Scientist: The target is a bacterial PIN domain-containing protein: MTQDRFFLDTVFIQAILNSRDQYHQLAKEFLPRVRNAKEVWITEAIFMEVGNALSNYNRQKVSAFIQQCYSTDNISVVNITPQLFQEGLTLYGSRQDKYWGLVDCISFIVMDEQKLTDALTSDIHFVQAGFQALLR

The starting minibinder is: NWYDLYNPPSLDDDSEEGEARRRRVQNSFLLTIVLLIYDDDDAPDQSPAGKARRVREGLANFRELMREIQ

Computed backbone of the complex, before any changes:
């Protein structure tokens, strides 16, 4: 039986941690699938992004979420090596026709390398890059 | 216990004990996230009684999710 393999984006974390988020309920409905997934992938760039974005509102919850990710067997946390950063930066600079942020570009590199198709996000940039955005 | 949370089981441990530990860690993730959700900073009742009620609601939701997984 084929099990889920997900990429977990900043948008999903924001949706989970904020009850007023447009996608809060849908994100909650994915939690059993995240727990049961064969693989869940996330980058430390996403941790930095969400940590900065929620510094004044949900600091303790973001910290707890991040710590739990490092402790969970089916969650793979990708370190930002100099090679991965350079690959993301090259993609970022080469797509002058897009509004993709650097964190997104790093995510796309990881998704391609790990042959992932499904992202836990509502961000249209993942669709533009050829992936499925499951919160849409 | 932080020490146990930072010392995950080996990915190469296929024993029943290794698999049981991995399931406990994954359930701990789910429980942690559910309780973070139910710790609602925007809820009108921030008294100890209000917080305790939301913990009970979170635990009930966690038990429901566990039934769906099994």
């Amino acid at each position: 039986m084929t099990q889920d393999r997900f990429f977990l984006d900043t948008v999903f974390i924001q949706a989970i941690l904020n009850s007023r988020d447009q996608y809060h309920q849908l994100a909650k409905e994915f939690l059993p699938r995240v727990r049961n997934a064969k693989e869940v992938w996330i980058t430390e760039a996403i941790f930095m992004e969400v940590g900065n974005a929620l510094s004044n509102y949900n600091r303790q919850k973001v910290s707890a979420f991040i710590q739990q990710c490092y402790s969970t067997d089916n969650i793979s946390v990708v370190n930002i090596t100099p090679q991965l950063f350079q690959e993301g930066l090259t993609l970022y600079g080469s797509r002058q026709d897009k509004y993709w942020g650097l964190v997104d570009c790093i995510s796309f590199i990881v998704m391609d390398e790990q042959k992932l198709t499904d992202a836990l996000t509502s961000d249209i940039h993942f669709v533009q890059a050829g992936f499925q955005a499951l919160l849409r | 216990n932080w020490y146990d949370l930072y010392n995950p089981p080996s990915l190469d441990d296929d024993s029943e004990e290794g698999e049981a530990r991995r399931r406990r860690v994954q359930n701990s993730f789910l429980l942690t996230i559910v309780l973070l959700i139910y710790d609602d900073d925007d809820a009108p009742d921030q008294s100890p009684a209000g917080k305790a009620r939301r913990v009970r609601e979170g635990l009930a939701n966690f038990r429901e999710l566990m039934r769906e997984i099994q």

All structures and effects on binding here are computed predictions, not measurements.

Does the binder mutant Q26→D with L36→V reduce the hold on the target?

Colleague: Yes, the predicted hold is reduced. In the binder's first helix, Q26 rests against target R35 and N74, while L36 fits among target L17, K61, A64 and F65. Both replacements are shorter and may not reach those partners, but the mutant has no reliable bound model. The starting design remains our template, the best design so far.

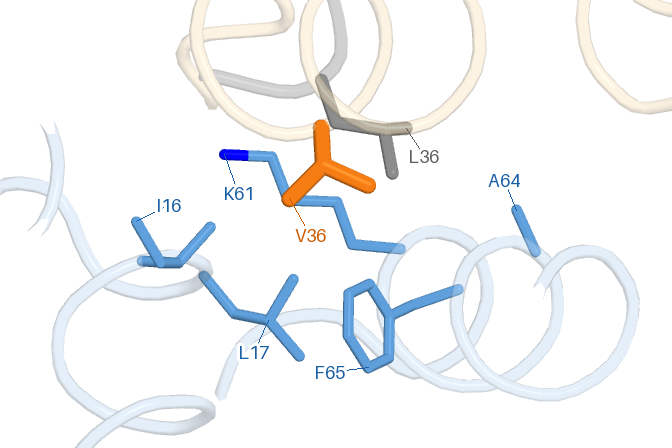
L36→V near target L17, K61, A64 and F65, with the old side chain gray, the new one orange and target residues blue. The close-ups each come from a single predicted structure, whose polar contacts are dashed; some don't hold up in repeat predictions, and the text doesn't count them.

Scientist: What happens to binding with R23→W, V25→H, L36→E and I69→D?

Colleague: It is predicted to deteriorate sharply. Binder R23 only grazes target R35, but V25, L36 and I69 all make nonpolar contacts. Polar or charged groups there would plausibly be costly to remove from water, though the new arrangement is uncertain and no single substitution can be blamed.

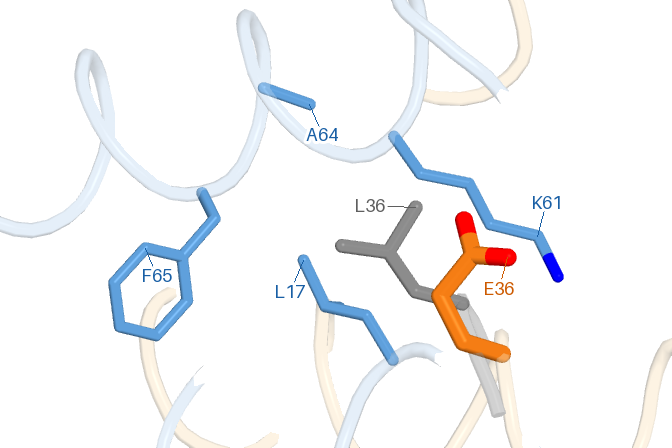
L36→E with target L17, K61, A64 and F65.

Scientist: What does I69→V alone do to affinity?

Colleague: It reduces predicted affinity. I69, in the binder's second helix, leans on target P32, R35 and N36. Valine is similarly hydrophobic and branched but a carbon smaller, so reach may matter here. Its own contacts cannot be assigned with confidence.

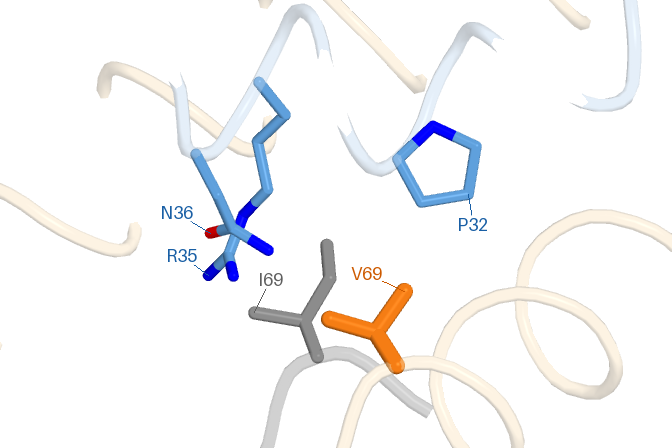
I69→V with target P32, R35 and N36.

Scientist: Does combining F29→V, L30→D, I33→F and D41→F weaken or strengthen binding?

Colleague: It greatly weakens predicted binding and leaves the placement unclear. Binder F29, L30 and I33 cover a hydrophobic patch that includes target L31, V34, F65 and I75, while binder D41 forms a salt bridge with target K61. Lost packing, a buried charge, crowding and the missing salt bridge could each contribute.

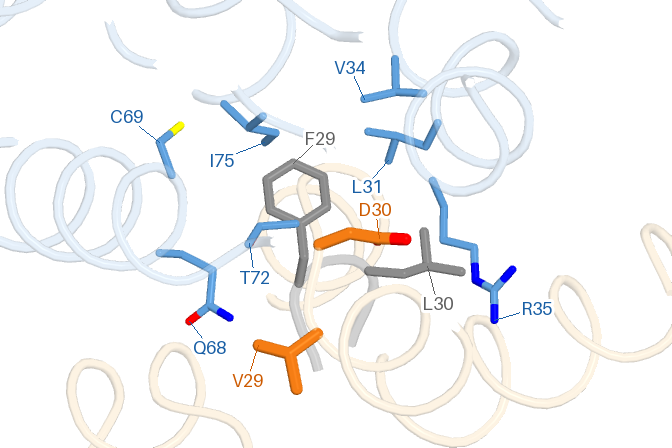
F29→V and L30→D laid onto the template's pose, near target L31, V34, R35, Q68, T72 and I75.

Scientist: Will F29→H let the binder engage the target more strongly?

Colleague: No, far less strongly, according to the prediction. The phenyl ring nestles among target V34, Q68, T72 and I75. Histidine is also aromatic, but smaller and more polar, and probably suits that site poorly. No trustworthy structure shows where it would go.

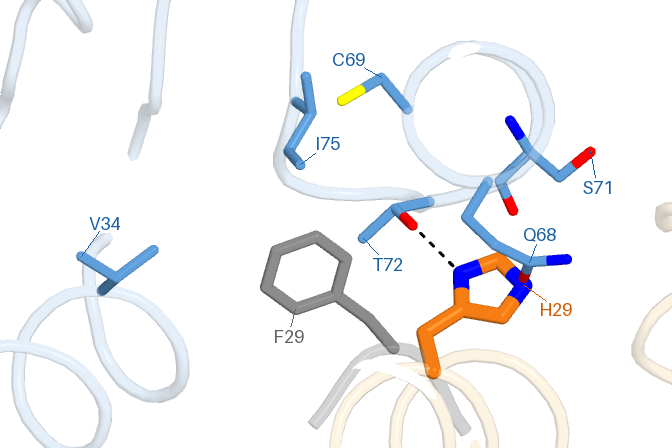
F29→H with target V34, Q68, T72 and I75.

Scientist: Does L30→I loosen the binder's hold?

Colleague: Yes, the computed hold is reduced. Binder L30 lies against target L31 and R35. Isoleucine is the same size but branches closer to the backbone, which may fit less well or make the helix less stable. Without a dependable model of the complex, both remain guesses.

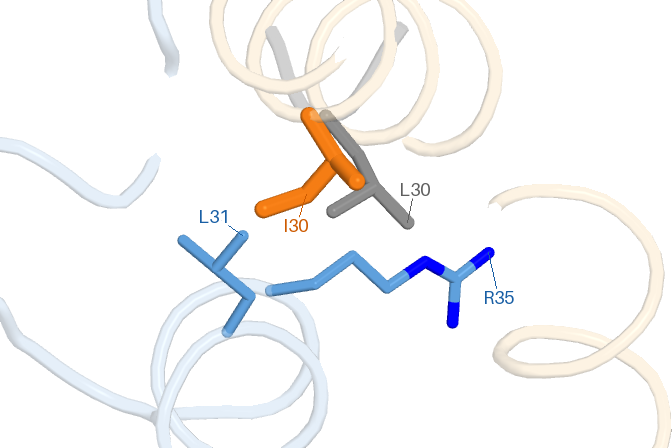
L30→I with target L31 and R35.

Scientist: What happens when the binder carries N7→R and I33→V?

Colleague: Predicted binding improves, and this mutant becomes the template. Neither residue at loop position 7 touches the target consistently, and V33 keeps isoleucine's contacts with target L31 and F65. Elsewhere, binder F29 now reaches target F65, while binder Q26 and D41 gain hydrogen bonds to the target's R35 backbone and N58, respectively. The smaller valine may let the helix settle, but its effect is not separated from the arginine's.

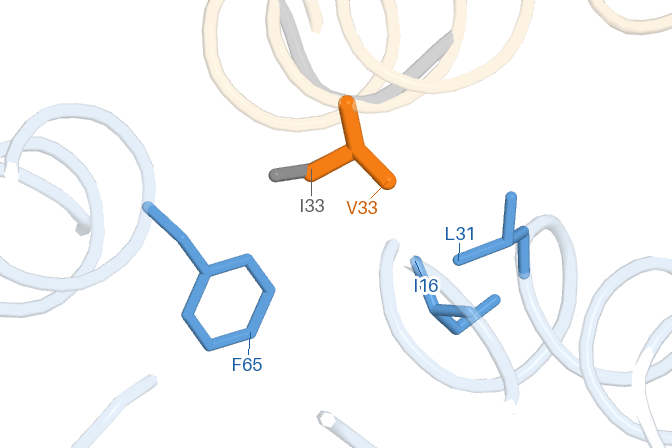
I33→V with target I16, L31 and F65.

Scientist: What does V25→T do to affinity?

Colleague: It raises predicted affinity greatly, so T25 joins the template. Valine at this helix position touches target T72. Threonine keeps that contact, also meets target D73, and hydrogen-bonds to the D73 backbone. The likely advantage is a hydroxyl that satisfies a polar backbone group with almost no change in side-chain shape. The binder's opening loop gains contacts too, Y6 with target N79 and P8 with target I75 and S76.

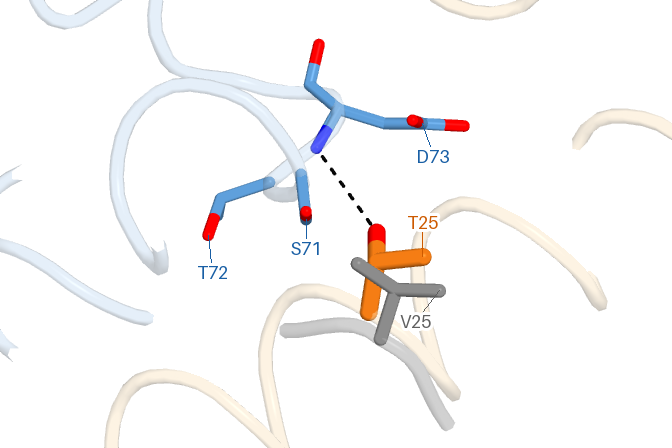
V25→T with target S71, T72 and D73.

Scientist: Does I37→M weaken or strengthen binding?

Colleague: Neither; predicted binding is steady. Near the end of the binder's first helix, I37 touches target I16 and K28. The longer methionine also reaches target H24 and L31, but the wider contact brings no clear benefit, perhaps because a flexible chain costs more to immobilize. The template keeps I37.

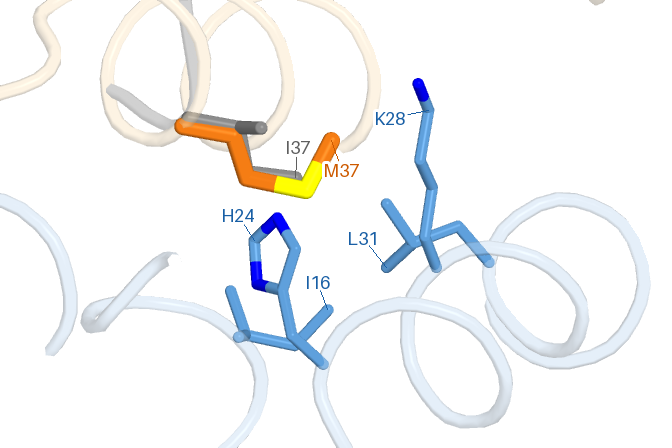
I37→M with target I16, H24, K28 and L31.

Scientist: Will P8→V, L11→K, L30→F and V33→I together let the binder engage more strongly?

Colleague: No, it is expected to engage much less strongly. Binder position 8 lets go of target D73, I75 and S76, and position 11 of target E39. Binder F30 adds target P32 to leucine's partners, and I33 keeps valine's. The whole binder shifts, gaining contacts with target K28 and L31 but losing others, including its S10 hydrogen bond to target D73. A loosened loop or a bulkier helix face could be responsible.

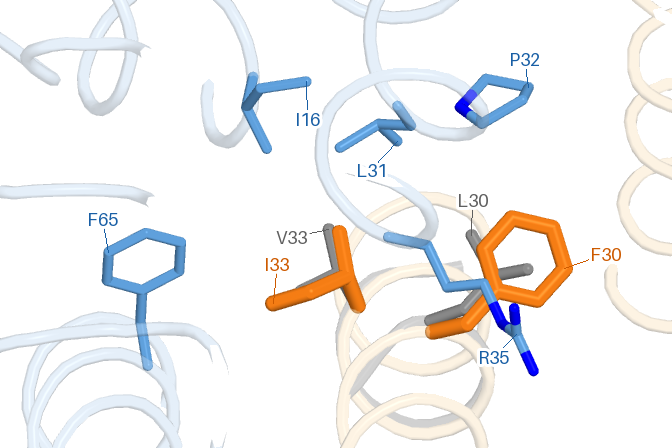
V33→I and L30→F with target I16, L31, P32, R35 and F65.

Scientist: Does Q26→E reduce the hold on the target?

Colleague: Yes, the modelled hold is greatly reduced. Glutamine sits against target R35 and N74 and hydrogen-bonds to the R35 backbone. Glutamate bonds to R35 through its own backbone, but its side chain cannot donate a hydrogen bond and brings negative charge close to target D73. Repulsion probably contributes as the binder moves and its Y3, Y6 and P8 lose contacts.

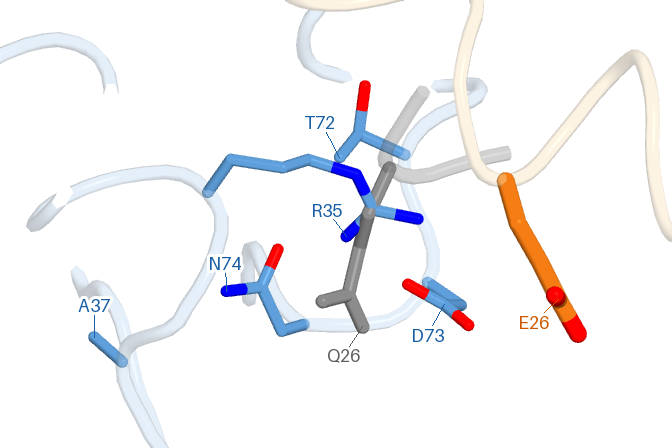
Q26→E with target R35, D73 and N74.

Scientist: What happens to binding with P8→K?

Colleague: It is predicted to stay level. The loop proline rests on target D73, I75 and S76. Lysine still touches D73 and hydrogen-bonds to the backbone of target Y70, T72 and I75, while binder R7 gains a salt bridge with target E39. These polar gains may merely offset proline's packing and rigidity. P8 stays.

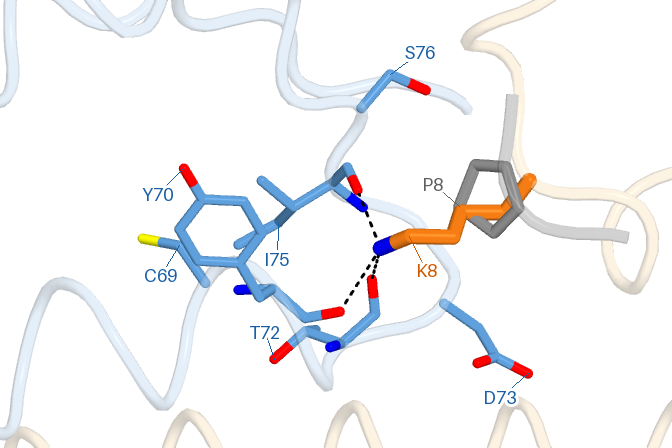
P8→K with target Y70, T72, D73, I75 and S76.

Scientist: What do W2→R and L11→A do to affinity?

Colleague: They leave predicted affinity about where it is, and the template is unchanged. Binder W2 only brushes target V78 and E113, whereas R2 forms salt bridges with target E87 and E113. Alanine gives up leucine's contact with target E39. Binder D4 gains a backbone pairing with target N79, and binder L5 meets target W41 and S76, but the loop's Y6 and P8 lose contacts. The gains and losses seem to cancel.

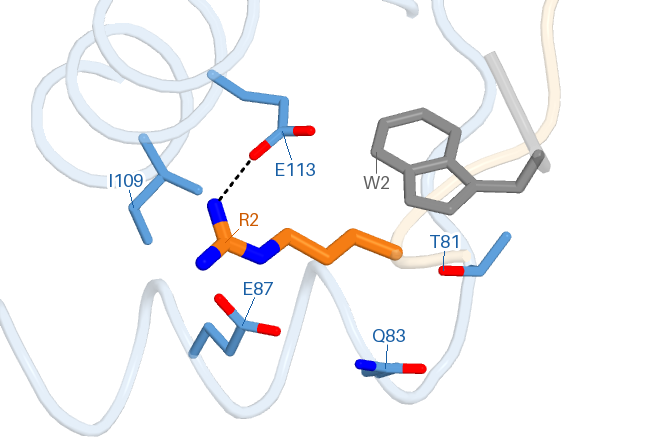
W2→R, with the template laid onto the new pose, near target T81, Q83, E87 and E113.

Scientist: Does Y6→R with D42→Q weaken or strengthen binding?

Colleague: Neither; computed binding is steady, and neither substitution is kept. Binder position 6 trades packing along target V77, V78 and N79 for contact with target Y70 and a hydrogen bond to its backbone. Loop position 42 exchanges a salt bridge with target R20 for hydrogen bonds to target N18, S19 and R20. Overall, this looks like an even trade.

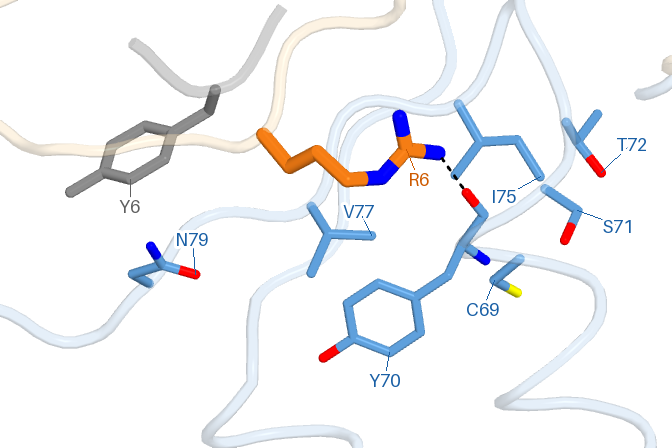
Y6→R with target Y70, V77 and N79.

Scientist: Will P8→Y, Q26→E, L36→R and D42→Y let the binder engage more strongly?

Colleague: No, predicted engagement is far weaker, with no convincing bound arrangement. Q26→E is already unfavorable alone. In addition, arginine brings charge to leucine's site by target L17 and F65, and tyrosine cannot keep binder D42's salt bridge with target R20. Their separate costs are unknown.

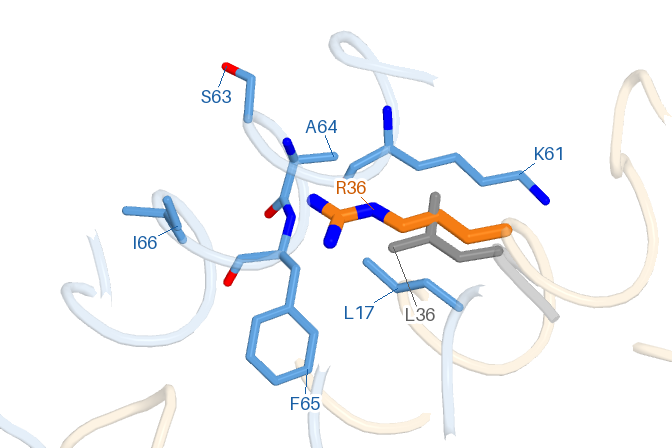
L36→R laid onto the template's pose, near target L17, K61, A64 and F65.

Scientist: Do F29→Y, D39→E, D40→G and D42→G reduce the hold?

Colleague: Yes, the predicted hold drops steeply. Tyrosine adds a hydroxyl where phenylalanine sits among target V34, F65 and I75. In the loop after that helix, binder D39, D40 and D42 engage target K61, S19 and R20, respectively, and the glycines remove side chains while adding flexibility. Either region could explain the drop, as the mutant cannot be placed reliably.

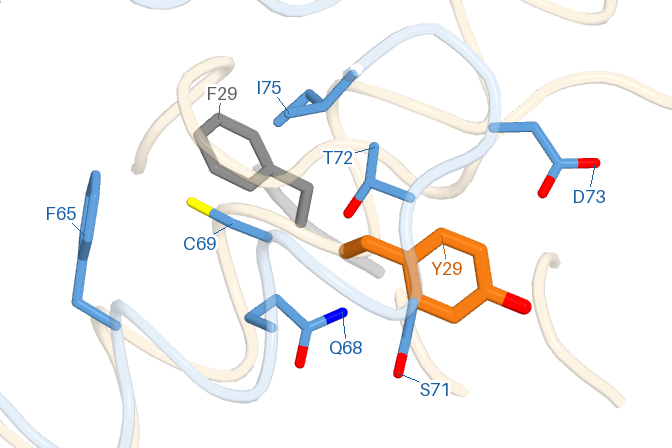
F29→Y laid onto the template's pose, near target F65, Q68, T72 and I75.

Scientist: What happens when the binder carries W2→R, L5→V, S10→G and L11→A?

Colleague: Predicted binding improves, and all these substitutions enter the template. Binder R2 again pairs with target E87 and E113. V5 settles on target W41 and S76, where the template's leucine has no lasting contact. G10 loses serine's hydrogen bond to target D73, and position 11 moves from target E39 to D73. Binder D4 and Y6 form backbone hydrogen bonds with the backbone of target N79 and V77, though some loop packing is lost.

Since W2→R with L11→A is roughly neutral, adding L5→V and S10→G makes the difference in this setting. Valine favors extended backbones and glycine eases turns, so either or both may help the loop lie along the target strand.

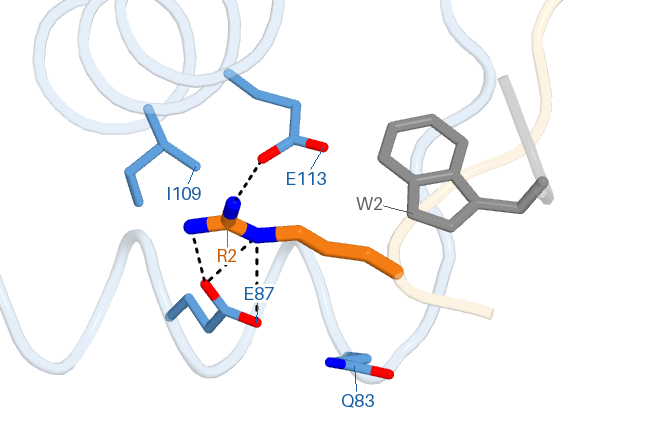
W2→R, with the preceding template laid onto the new pose, near target Q83, E87, I109 and E113.

Scientist: Which design ranks highest overall?

Colleague: The one carrying W2→R, L5→V, N7→R, S10→G, L11→A, V25→T and I33→V. It is predicted to bind far better than the start, with a confidently modelled interface. Its sequence is: NRYDVYRPPGADDDSEEGEARRRRTQNSFLLTVVLLIYDDDDAPDQSPAGKARRVREGLANFRELMREIQ

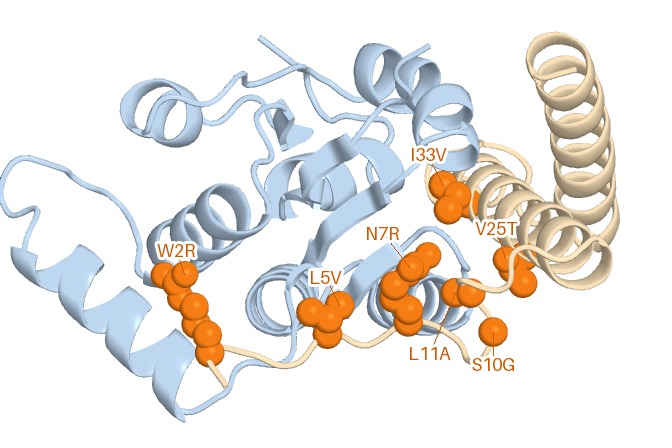
The whole final complex, with the target pale blue, the binder pale orange and side chains that differ from the start as orange spheres.

Scientist: What does this target want from a binder?

Colleague: The predictions favor a hydrophobic helix face over target L31, V34, F65 and I75. On the binder, that means phenylalanine at 29, leucine at 30 and, judging from combined substitutions, valine at 33 and leucine at 36. Position 37 accepts isoleucine or methionine, while 69 on the second helix prefers isoleucine to valine.

Beside that face, they favor neutral hydrogen-bonding side chains, with binder T25 and Q26 reaching the target backbone at D73, R35 and N74. The loops tolerate more variation. In the best design, the opening loop pairs with the backbone of target V77 and N79, binder R2 meets target E87 and E113, and binder D41 and D42 meet target K61 and R20.

The predictions argue against negative charge at binder position 26, histidine at 29 and isoleucine at 30. Less directly, they also disfavor charged side chains at the hydrophobic positions 30, 36 and 69.